Mutating a nanobody against a HicA family toxin

The target is an addiction module toxin of the HicA family.

Target sequence: MPKLPKLSGSEVVKALERMGFHQARQRGSHVVMKKVLSQGAVGCVVPMHREVATGTLHGLLKQAAVSPEDFMANL

Starting nanobody, numbered sequentially rather than by an antibody scheme: QLQLVESGGGLVQAGGSLRLSCTASGSDDAIGWFRQGPGKEREFVAYIVSSNGKIYYADSVKGRFTISRDNAKNTLYLQMNSLKSEDTAVYYCAALDPNLPIGDMVWGKGTRVTVSS

Backbone model:
């Protein structure tokens, strides 16, 4: 897997929006991101930190069914 | 749990129009329409994001179907124009319920649309 860069929560949200996710709601310091698919939906929770730990980023991309490669193409 | 009740299905001639309604019992993160034609997998038709009002359409219905929402009545509409035989399906209202796990959708029971030539 490619190394994910250090990103802010805001940068993660913007990249996911370019991939068709939307901000469903914000709960404190976290934003819930969701995307409707042809058969259902996927989503994840993005911590709105100045720097999202790379392990956290890998986890939320996995939850959202987004490959690191596709995510990096939308930075 | 959010509940969705569809109505407005029926028999219509090709080229005709039909409007579907869906009444929602509560709040959602997004709400829209899916359909399942005979012998086919269920497919996305259109939806509205509740936080910002953004609307998405499947390519197969763009220009013919219009999704809209009346927030005062908590009712979602699908105006279907220029109907074709391939639009024949059971149409489901579906929503992203904020009280369910991320990615889980709530589904109505469906309303049947039959397009005859």
């Amino acid at each position: 897997m490619p190394k994910l860069p250090k990103l802010s929560g805001s940068e993660v949200v913007k990249a996911l929006e370019r991939m068709g996710f939307h901000q469903a709601r914000q709960r404190g310091s976290h934003v819930v991101m969701k995307k409707v698919l042809s058969q259902g939906a996927v989503g994840c929770v993005v911590p709105m930190h100045r720097e999202v730990a790379t392990g956290t980023l890998h986890g939320l991309l996995k939850q959202a069914a987004v490959s690191p490669e596709d995510f990096m193409a939308n930075l | 749990q959010l509940q969705l009740v569809e109505s407005g299905g029926g028999l219509v001639q090709a080229g005709g129009s039909l409007r579907l309604s869906c009444t929602a019992s509560g709040s959602d993160d997004a709400i829209g329409w899916f359909r399942q034609g005979p012998g086919k997998e269920r497919e996305f038709v259109a939806y509205i994001v509740s936080s910002n009002g953004k609307i998405y359409y499947a390519d197969s219905v763009k220009g013919r179907f219009t999704i809209s929402r009346d927030n005062a009545k908590n009712t979602l509409y699908l105006q279907m124009n220029s109907l074709k035989s391939e639009d024949t399906a059971v149409y489901y209202c579906a929503a992203l319920d904020p009280n369910l796990p991320i990615g889980d959708m709530v589904w109505g029971k469906g309303t049947r649309v039959t397009v005859s030539s």

All structures and binding effects here come from computation, not from measurement.

Design 1. What happens when P98 of the nanobody becomes leucine, P98L?

Result: Predicted binding is about the same. Proline rests against the target's R25. Leucine keeps that contact and adds a backbone hydrogen bond to R25, while the binder's E41 gains packing against target Q39. However, the salt bridge from binder D29 to R25 is lost, so the gains and the loss may cancel. The starting nanobody remains the template, meaning the best design so far, on which each new one is built and against which it is judged.

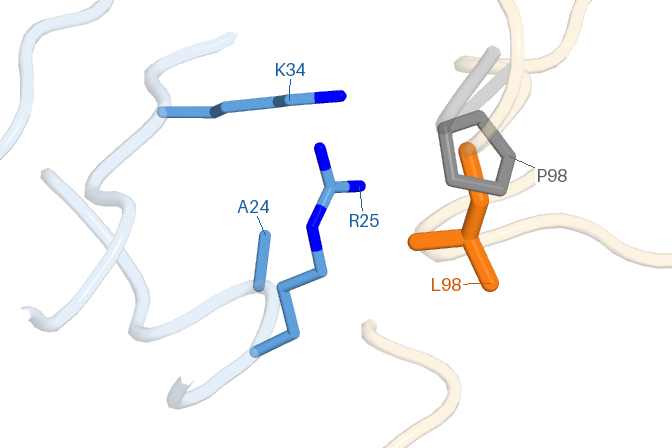
P98L, with the old side chain in gray, the new one in orange and target residues A24, R25 and K34 in blue. Throughout, dashed lines are the polar contacts of just the one model drawn; the discussion ignores those that don't recur across predictions.

Design 2. How does the binder fare with Y56T and G103Y together?

Result: It is predicted to bind more weakly. In the template, Y56 only grazes the target's G20, and G103 lies at the edge of target A41 and V42. The double mutant has no reliable modelled position on the toxin. A tyrosine may be hard to fit where glycine had no side chain, or the ring at 56 may be missed, but the two effects cannot be separated. Neither mutation is kept.

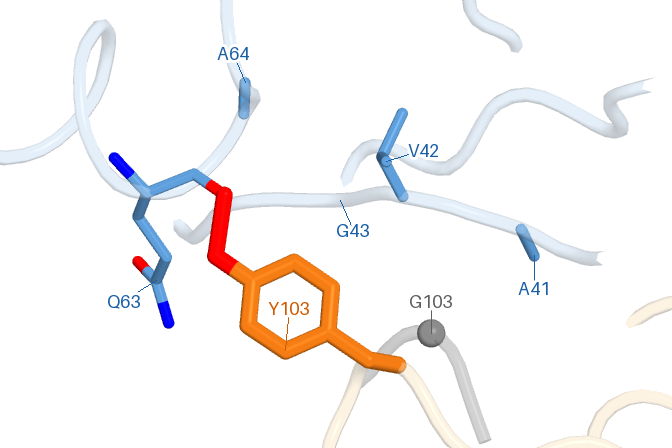
G103Y beside target residues A41, V42, G43, Q63 and A64.

Design 3. What does D29Y, an aromatic ring in place of an acid, do?

Result: The modelled interface deteriorates sharply. The binder's D29 lies against target A24 and K34 and forms salt bridges with R25 and K34, so its negative charge is well matched to this basic patch. Tyrosine is neutral and much larger, and with it the complex cannot be modelled with confidence. Losing a compact, well-placed charge is a likely cause. The template keeps D29.

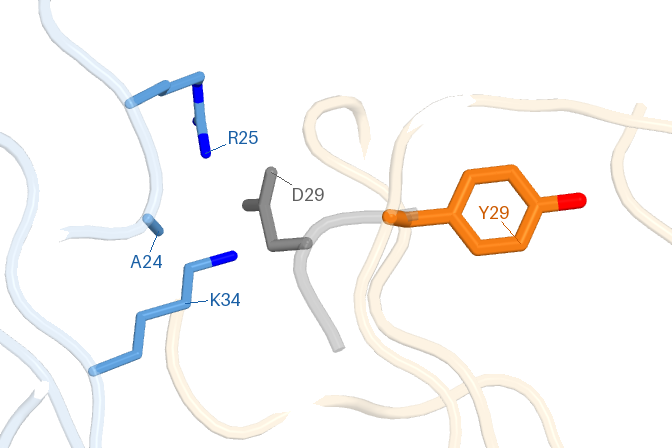
D29Y laid onto the earlier design's pose, with target residues A24, R25 and K34.

Design 4. What follows from removing a side chain altogether with Y47G?

Result: The mutation is predicted to diminish binding. The Y47 ring covers the target's V36, a nonpolar side chain that benefits from being shielded from water. Glycine offers no such surface and also makes the backbone more flexible. Either could explain why no dependable binding arrangement emerges, and Y47 stays.

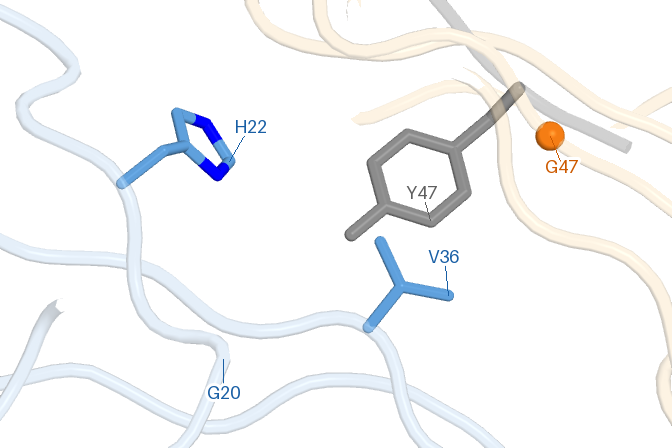
Y47G with the target's G20, H22 and V36.

Design 5. How does A30N compare with the template?

Result: It is a poorer predicted binder and is set aside. The binder's A30 makes only glancing contact with target H22, and the mutant's placement is uncertain, so the contacts say little about why. One possibility is that asparagine brings a polar amide into a spot where it finds no hydrogen-bonding partner.

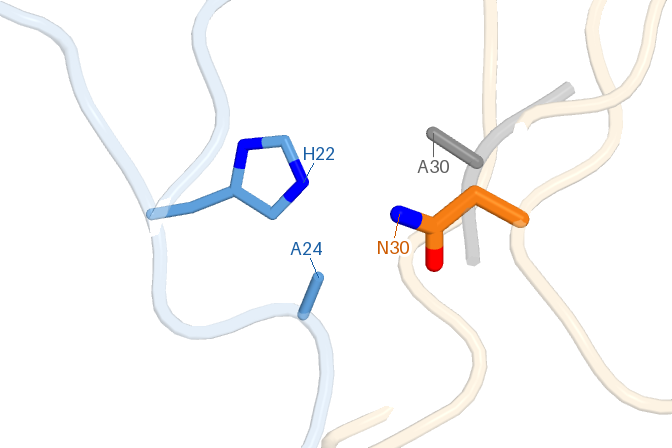
A30N near H22 and A24 of the target.

Design 6. What is the effect of shortening a hydrophobic side chain with L96V?

Result: Weaker binding is predicted. The binder's L96 leans on target K34, whose charged tip sits on a hydrocarbon stalk that makes a good partner for leucine. Valine is a carbon shorter and branches closer to the backbone, so it may fail to reach that stalk, although there is no trustworthy mutant structure to confirm this. The template retains L96.

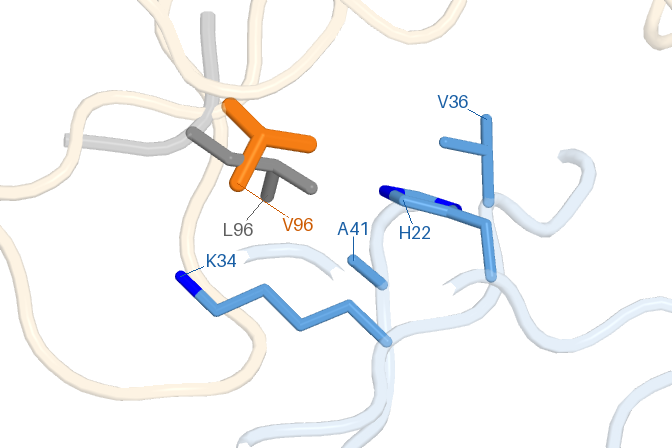
L96V among target residues H22, K34, V36 and A41.

Design 7. What happens when proline replaces isoleucine in I102P?

Result: The design is predicted to bind more tightly. I102 sits against the target's V32, K34, G43 and C44, and proline touches the same residues. Elsewhere, binder F34 gains packing on target G40, and binder E41 on target Q39. Because proline's ring restricts the backbone, it may hold this loop in a shape that suits the toxin while still supplying a nonpolar surface. I102P enters the template.

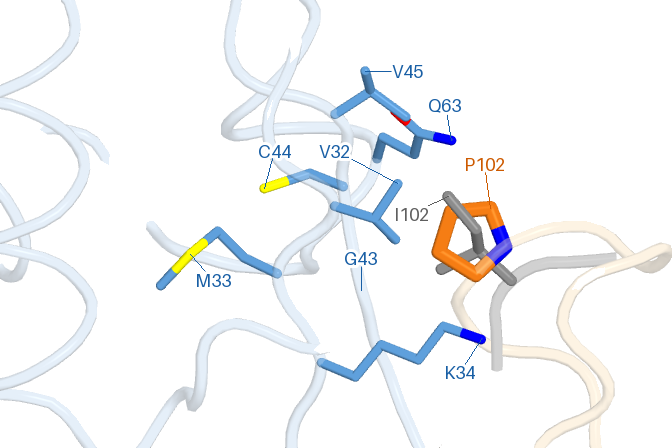
I102P with target residues V32, M33, K34, G43, C44, V45 and Q63.

Design 8. How does a larger residue at position 96, L96Y, perform?

Result: It makes a far poorer predicted binder. Leucine's contact with target K34 gives way to a complex that cannot be placed reliably. Tyrosine's broad, rigid ring may crowd the site. Since the smaller valine also loses ground, this position seems to need a particular size and shape, and leucine stays.

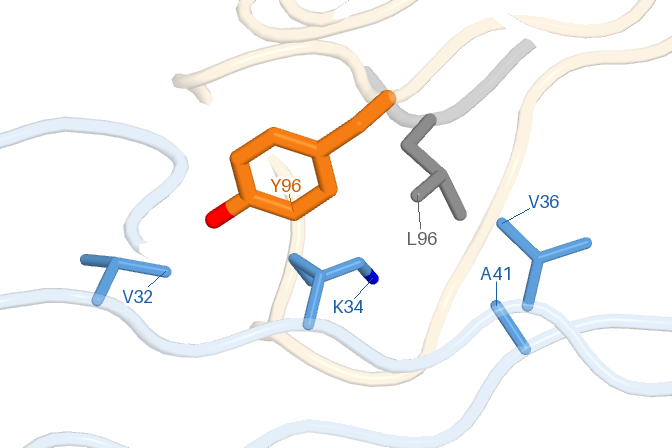
L96Y with the target's V32, K34, V36 and A41.

Design 9. What comes of combining A30I with S51H?

Result: The modelled interface improves. Where A30 only brushed target H22, I30 packs against target V36, a natural pairing of branched hydrophobic side chains. H51 preserves the hydrogen bond that serine made to the backbone of target Q23.

Other binder residues adjust as well. F34 leaves V36, F44 shifts its packing from target S38 to V36, and Y47 now both rests on H22 and hydrogen bonds to it. A nonpolar preference at position 30 would fit this result and that of A30N, but neither mutation is tested alone, so the credit belongs to the pair. Both join the template.

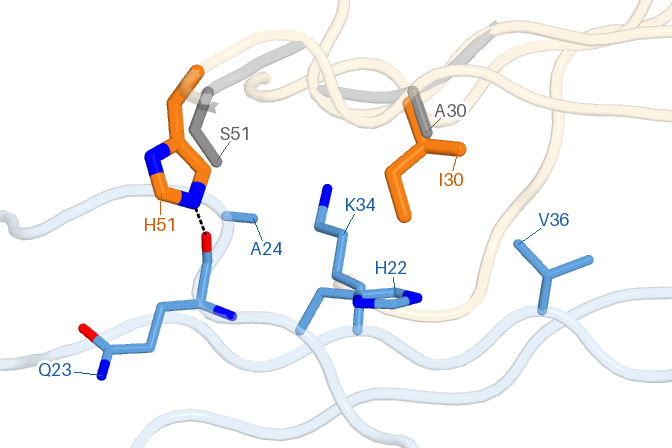
S51H and A30I with target residues H22, Q23, A24, K34 and V36.

Design 10. What does exchanging an acid for a small neutral residue, D28T, do?

Result: It is predicted to boost binding. Aspartate and threonine alike make only marginal contact with the target's R25, so the contacts do not explain the gain. An effect on the shape of the loop that carries the binder's D29 is conceivable. D28T is carried forward.

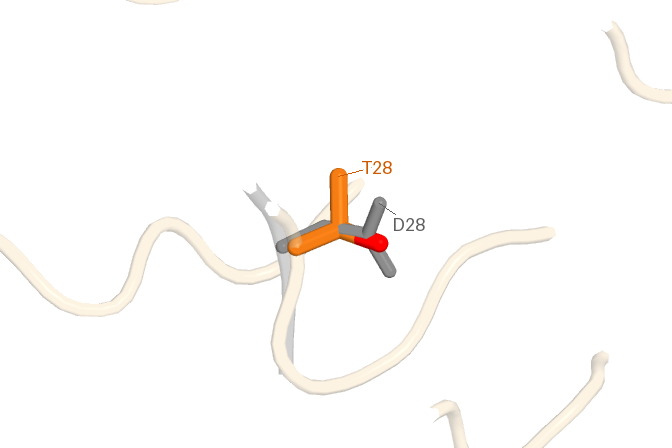
D28T, with no target residue close enough to be drawn.

Design 11. How does the binder respond to D29E, which keeps the charge and adds a methylene group?

Result: It is predicted to bind much more weakly. Aspartate nestles against target A24 and K34 while pairing with the charges of R25 and K34, whereas glutamate yields no convincing complex. Negative charge alone therefore appears insufficient. The longer side chain probably cannot put its carboxylate in the same place without strain. The template is unchanged.

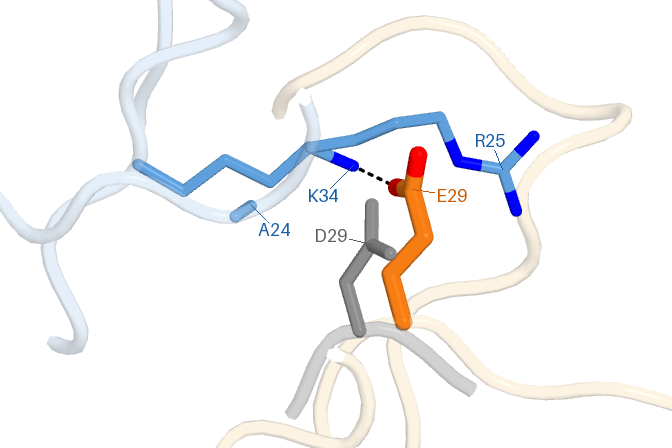
D29E beside target residues A24, R25 and K34.

Design 12. What about swapping one basic residue for another with K54R?

Result: Predicted binding is essentially unchanged. Neither lysine nor arginine at this binder position makes a lasting contact with the toxin, and the charge is the same, so there is little for the interface to respond to. The template keeps K54.

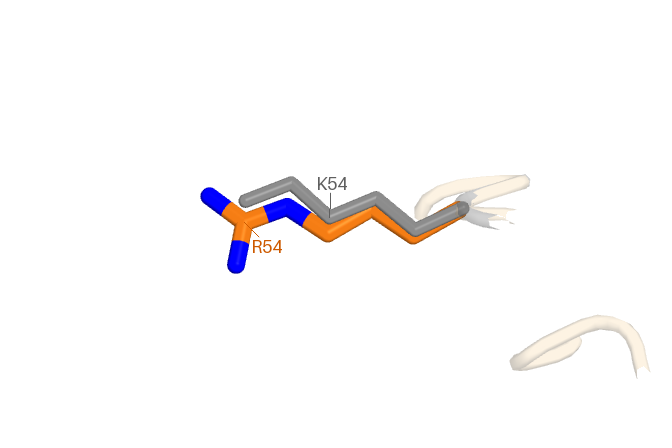
K54R, which has no target residue near enough to show.

Design 13. What happens when N99D and G103K introduce opposite charges?

Result: The modelled interface deteriorates greatly. N99 has a faint contact with target R27, and D99 holds no stable contact at all, despite a charge that could attract arginine. G103 skims target A41, V42 and G43, while K103 skims only A41.

The binder's P102 gains packing on V42, but its F34 comes away from target Q39 and G40, and its E41 no longer packs on Q39. A lysine at 103 may disturb the fit around this target loop, though N99D could share the responsibility. Both mutations are dropped.

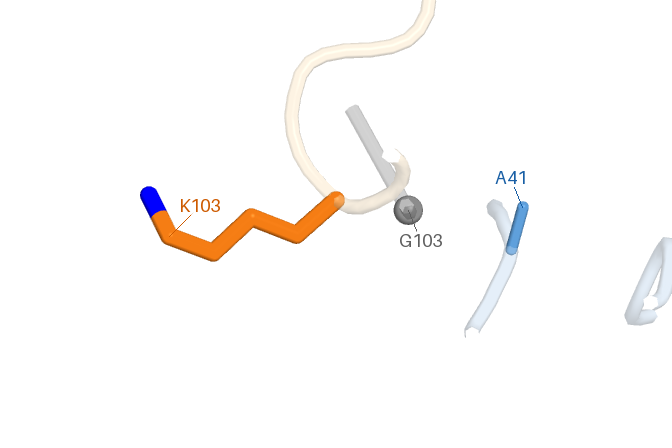
G103K near target A41, with the old binder laid onto the new pose.

Design 14. How does valine serve at position 102, in P102V?

Result: The mutation is predicted to diminish binding severely. Valine keeps proline's contacts with target K34 and G43 and picks up Q63, but gives up V32 and C44. Packing is also lost between binder F34 and target G40, binder F44 and target V36, and binder H51 and target A24. Such scattered losses from a residue of similar size suggest that proline's ring helps seat the whole nanobody. P102 stays.

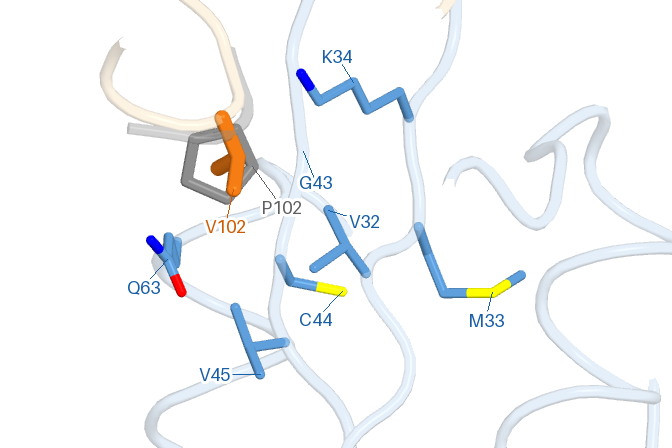
P102V with target residues V32, M33, K34, G43, C44, V45 and Q63.

Design 15. What does D29Y do now that its neighbors in the binder are T28 and I30?

Result: Once again it gives a far poorer predicted binder. The template's D29 still forms salt bridges with target R25 and K34, which tyrosine cannot make, and the mutant finds no well-defined position on the toxin. The preference for aspartate evidently survives the changes around it, and the template stands.

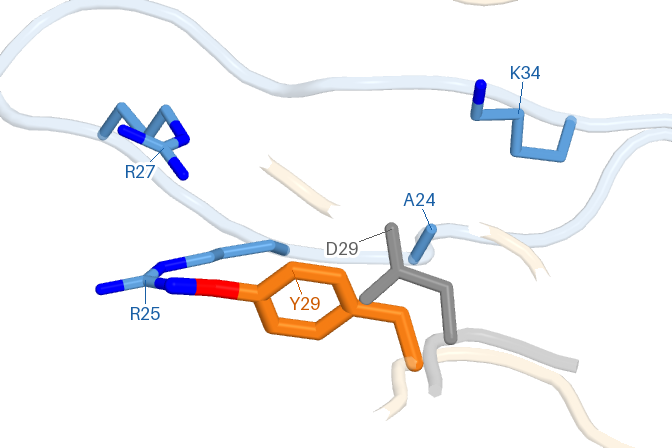
D29Y with the target's A24, R25, R27 and K34.

Design 16. What is the effect of adjacent aromatic residues, P102Y and G103F?

Result: Much weaker binding is predicted. In the template, P102 fits against target V32, K34, G43 and C44, with G103 passing lightly over target A41, V42 and G43. No credible complex is obtained for the mutant. The large rings may be too bulky for a loop lying so close to the target's strands, and proline's constraint is gone too. The share of each mutation is unknown, and neither is adopted.

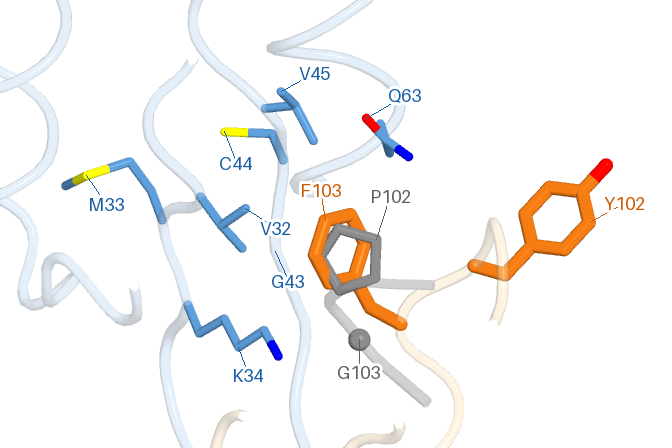
G103F and P102Y with target residues V32, M33, K34, G43, C44, V45 and Q63.

Design 17. How do V49I and D104E, each adding a carbon, affect the binder?

Result: Together they make a better predicted binder. Like valine before it, I49 lies against the target's H22, and its extra carbon may cover the histidine ring more fully. Position 104 has no persistent target contact with either acid. The contact partners are thus unchanged and do not reveal which mutation matters. Both are taken into the template.

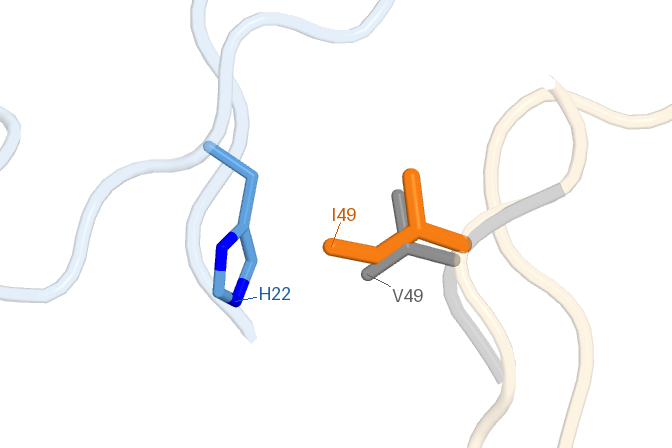
V49I next to the target's H22.

The best design overall carries D28T, A30I, V49I, S51H, I102P and D104E. It is predicted to bind far more tightly than the starting nanobody, and its interface is modelled with confidence.

Final sequence: QLQLVESGGGLVQAGGSLRLSCTASGSTDIIGWFRQGPGKEREFVAYIISHNGKIYYADSVKGRFTISRDNAKNTLYLQMNSLKSEDTAVYYCAALDPNLPPGEMVWGKGTRVTVSS

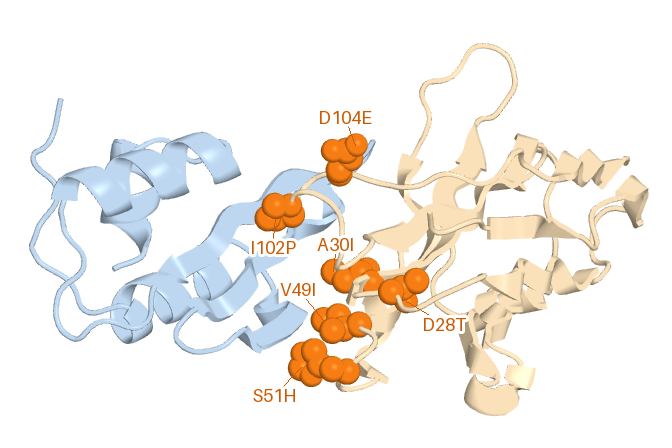
The whole final complex, with the target in pale blue, the binder in pale orange and the side chains that differ from the start as orange spheres.

Against this toxin, the predictions favor a binder that fits closely around the target's K34. An aspartate at binder position 29 pairs with K34 and R25, a leucine at 96 rests on K34 and A41, and a proline at 102 covers V32, K34, G43 and C44. Shape seems to count as much as chemical class here, since even glutamate at 29, or valine at 96 or 102, weakens predicted binding.

Over the target's H22 and V36, the predictions favor nonpolar and aromatic side chains. The binder's I30, F44 and Y47 meet V36, while its Y47, I49 and Y56 meet H22, with Y47 adding a hydrogen bond. Nearby, binder H51 bonds to the backbone of target Q23. The target's stretch from S38 to A41 is held by the binder's F34, E41 and M105 and by the backbone of F44. Threonine is preferred to aspartate at binder position 28, for no reason visible in the contacts.

The predictions argue against replacing the binder's D29 or P102, resizing L96, stripping the ring from Y47 or placing asparagine at 30. They also lean toward keeping glycine at 103, where every larger residue tried belongs to a poorer predicted binder, although always alongside a second mutation.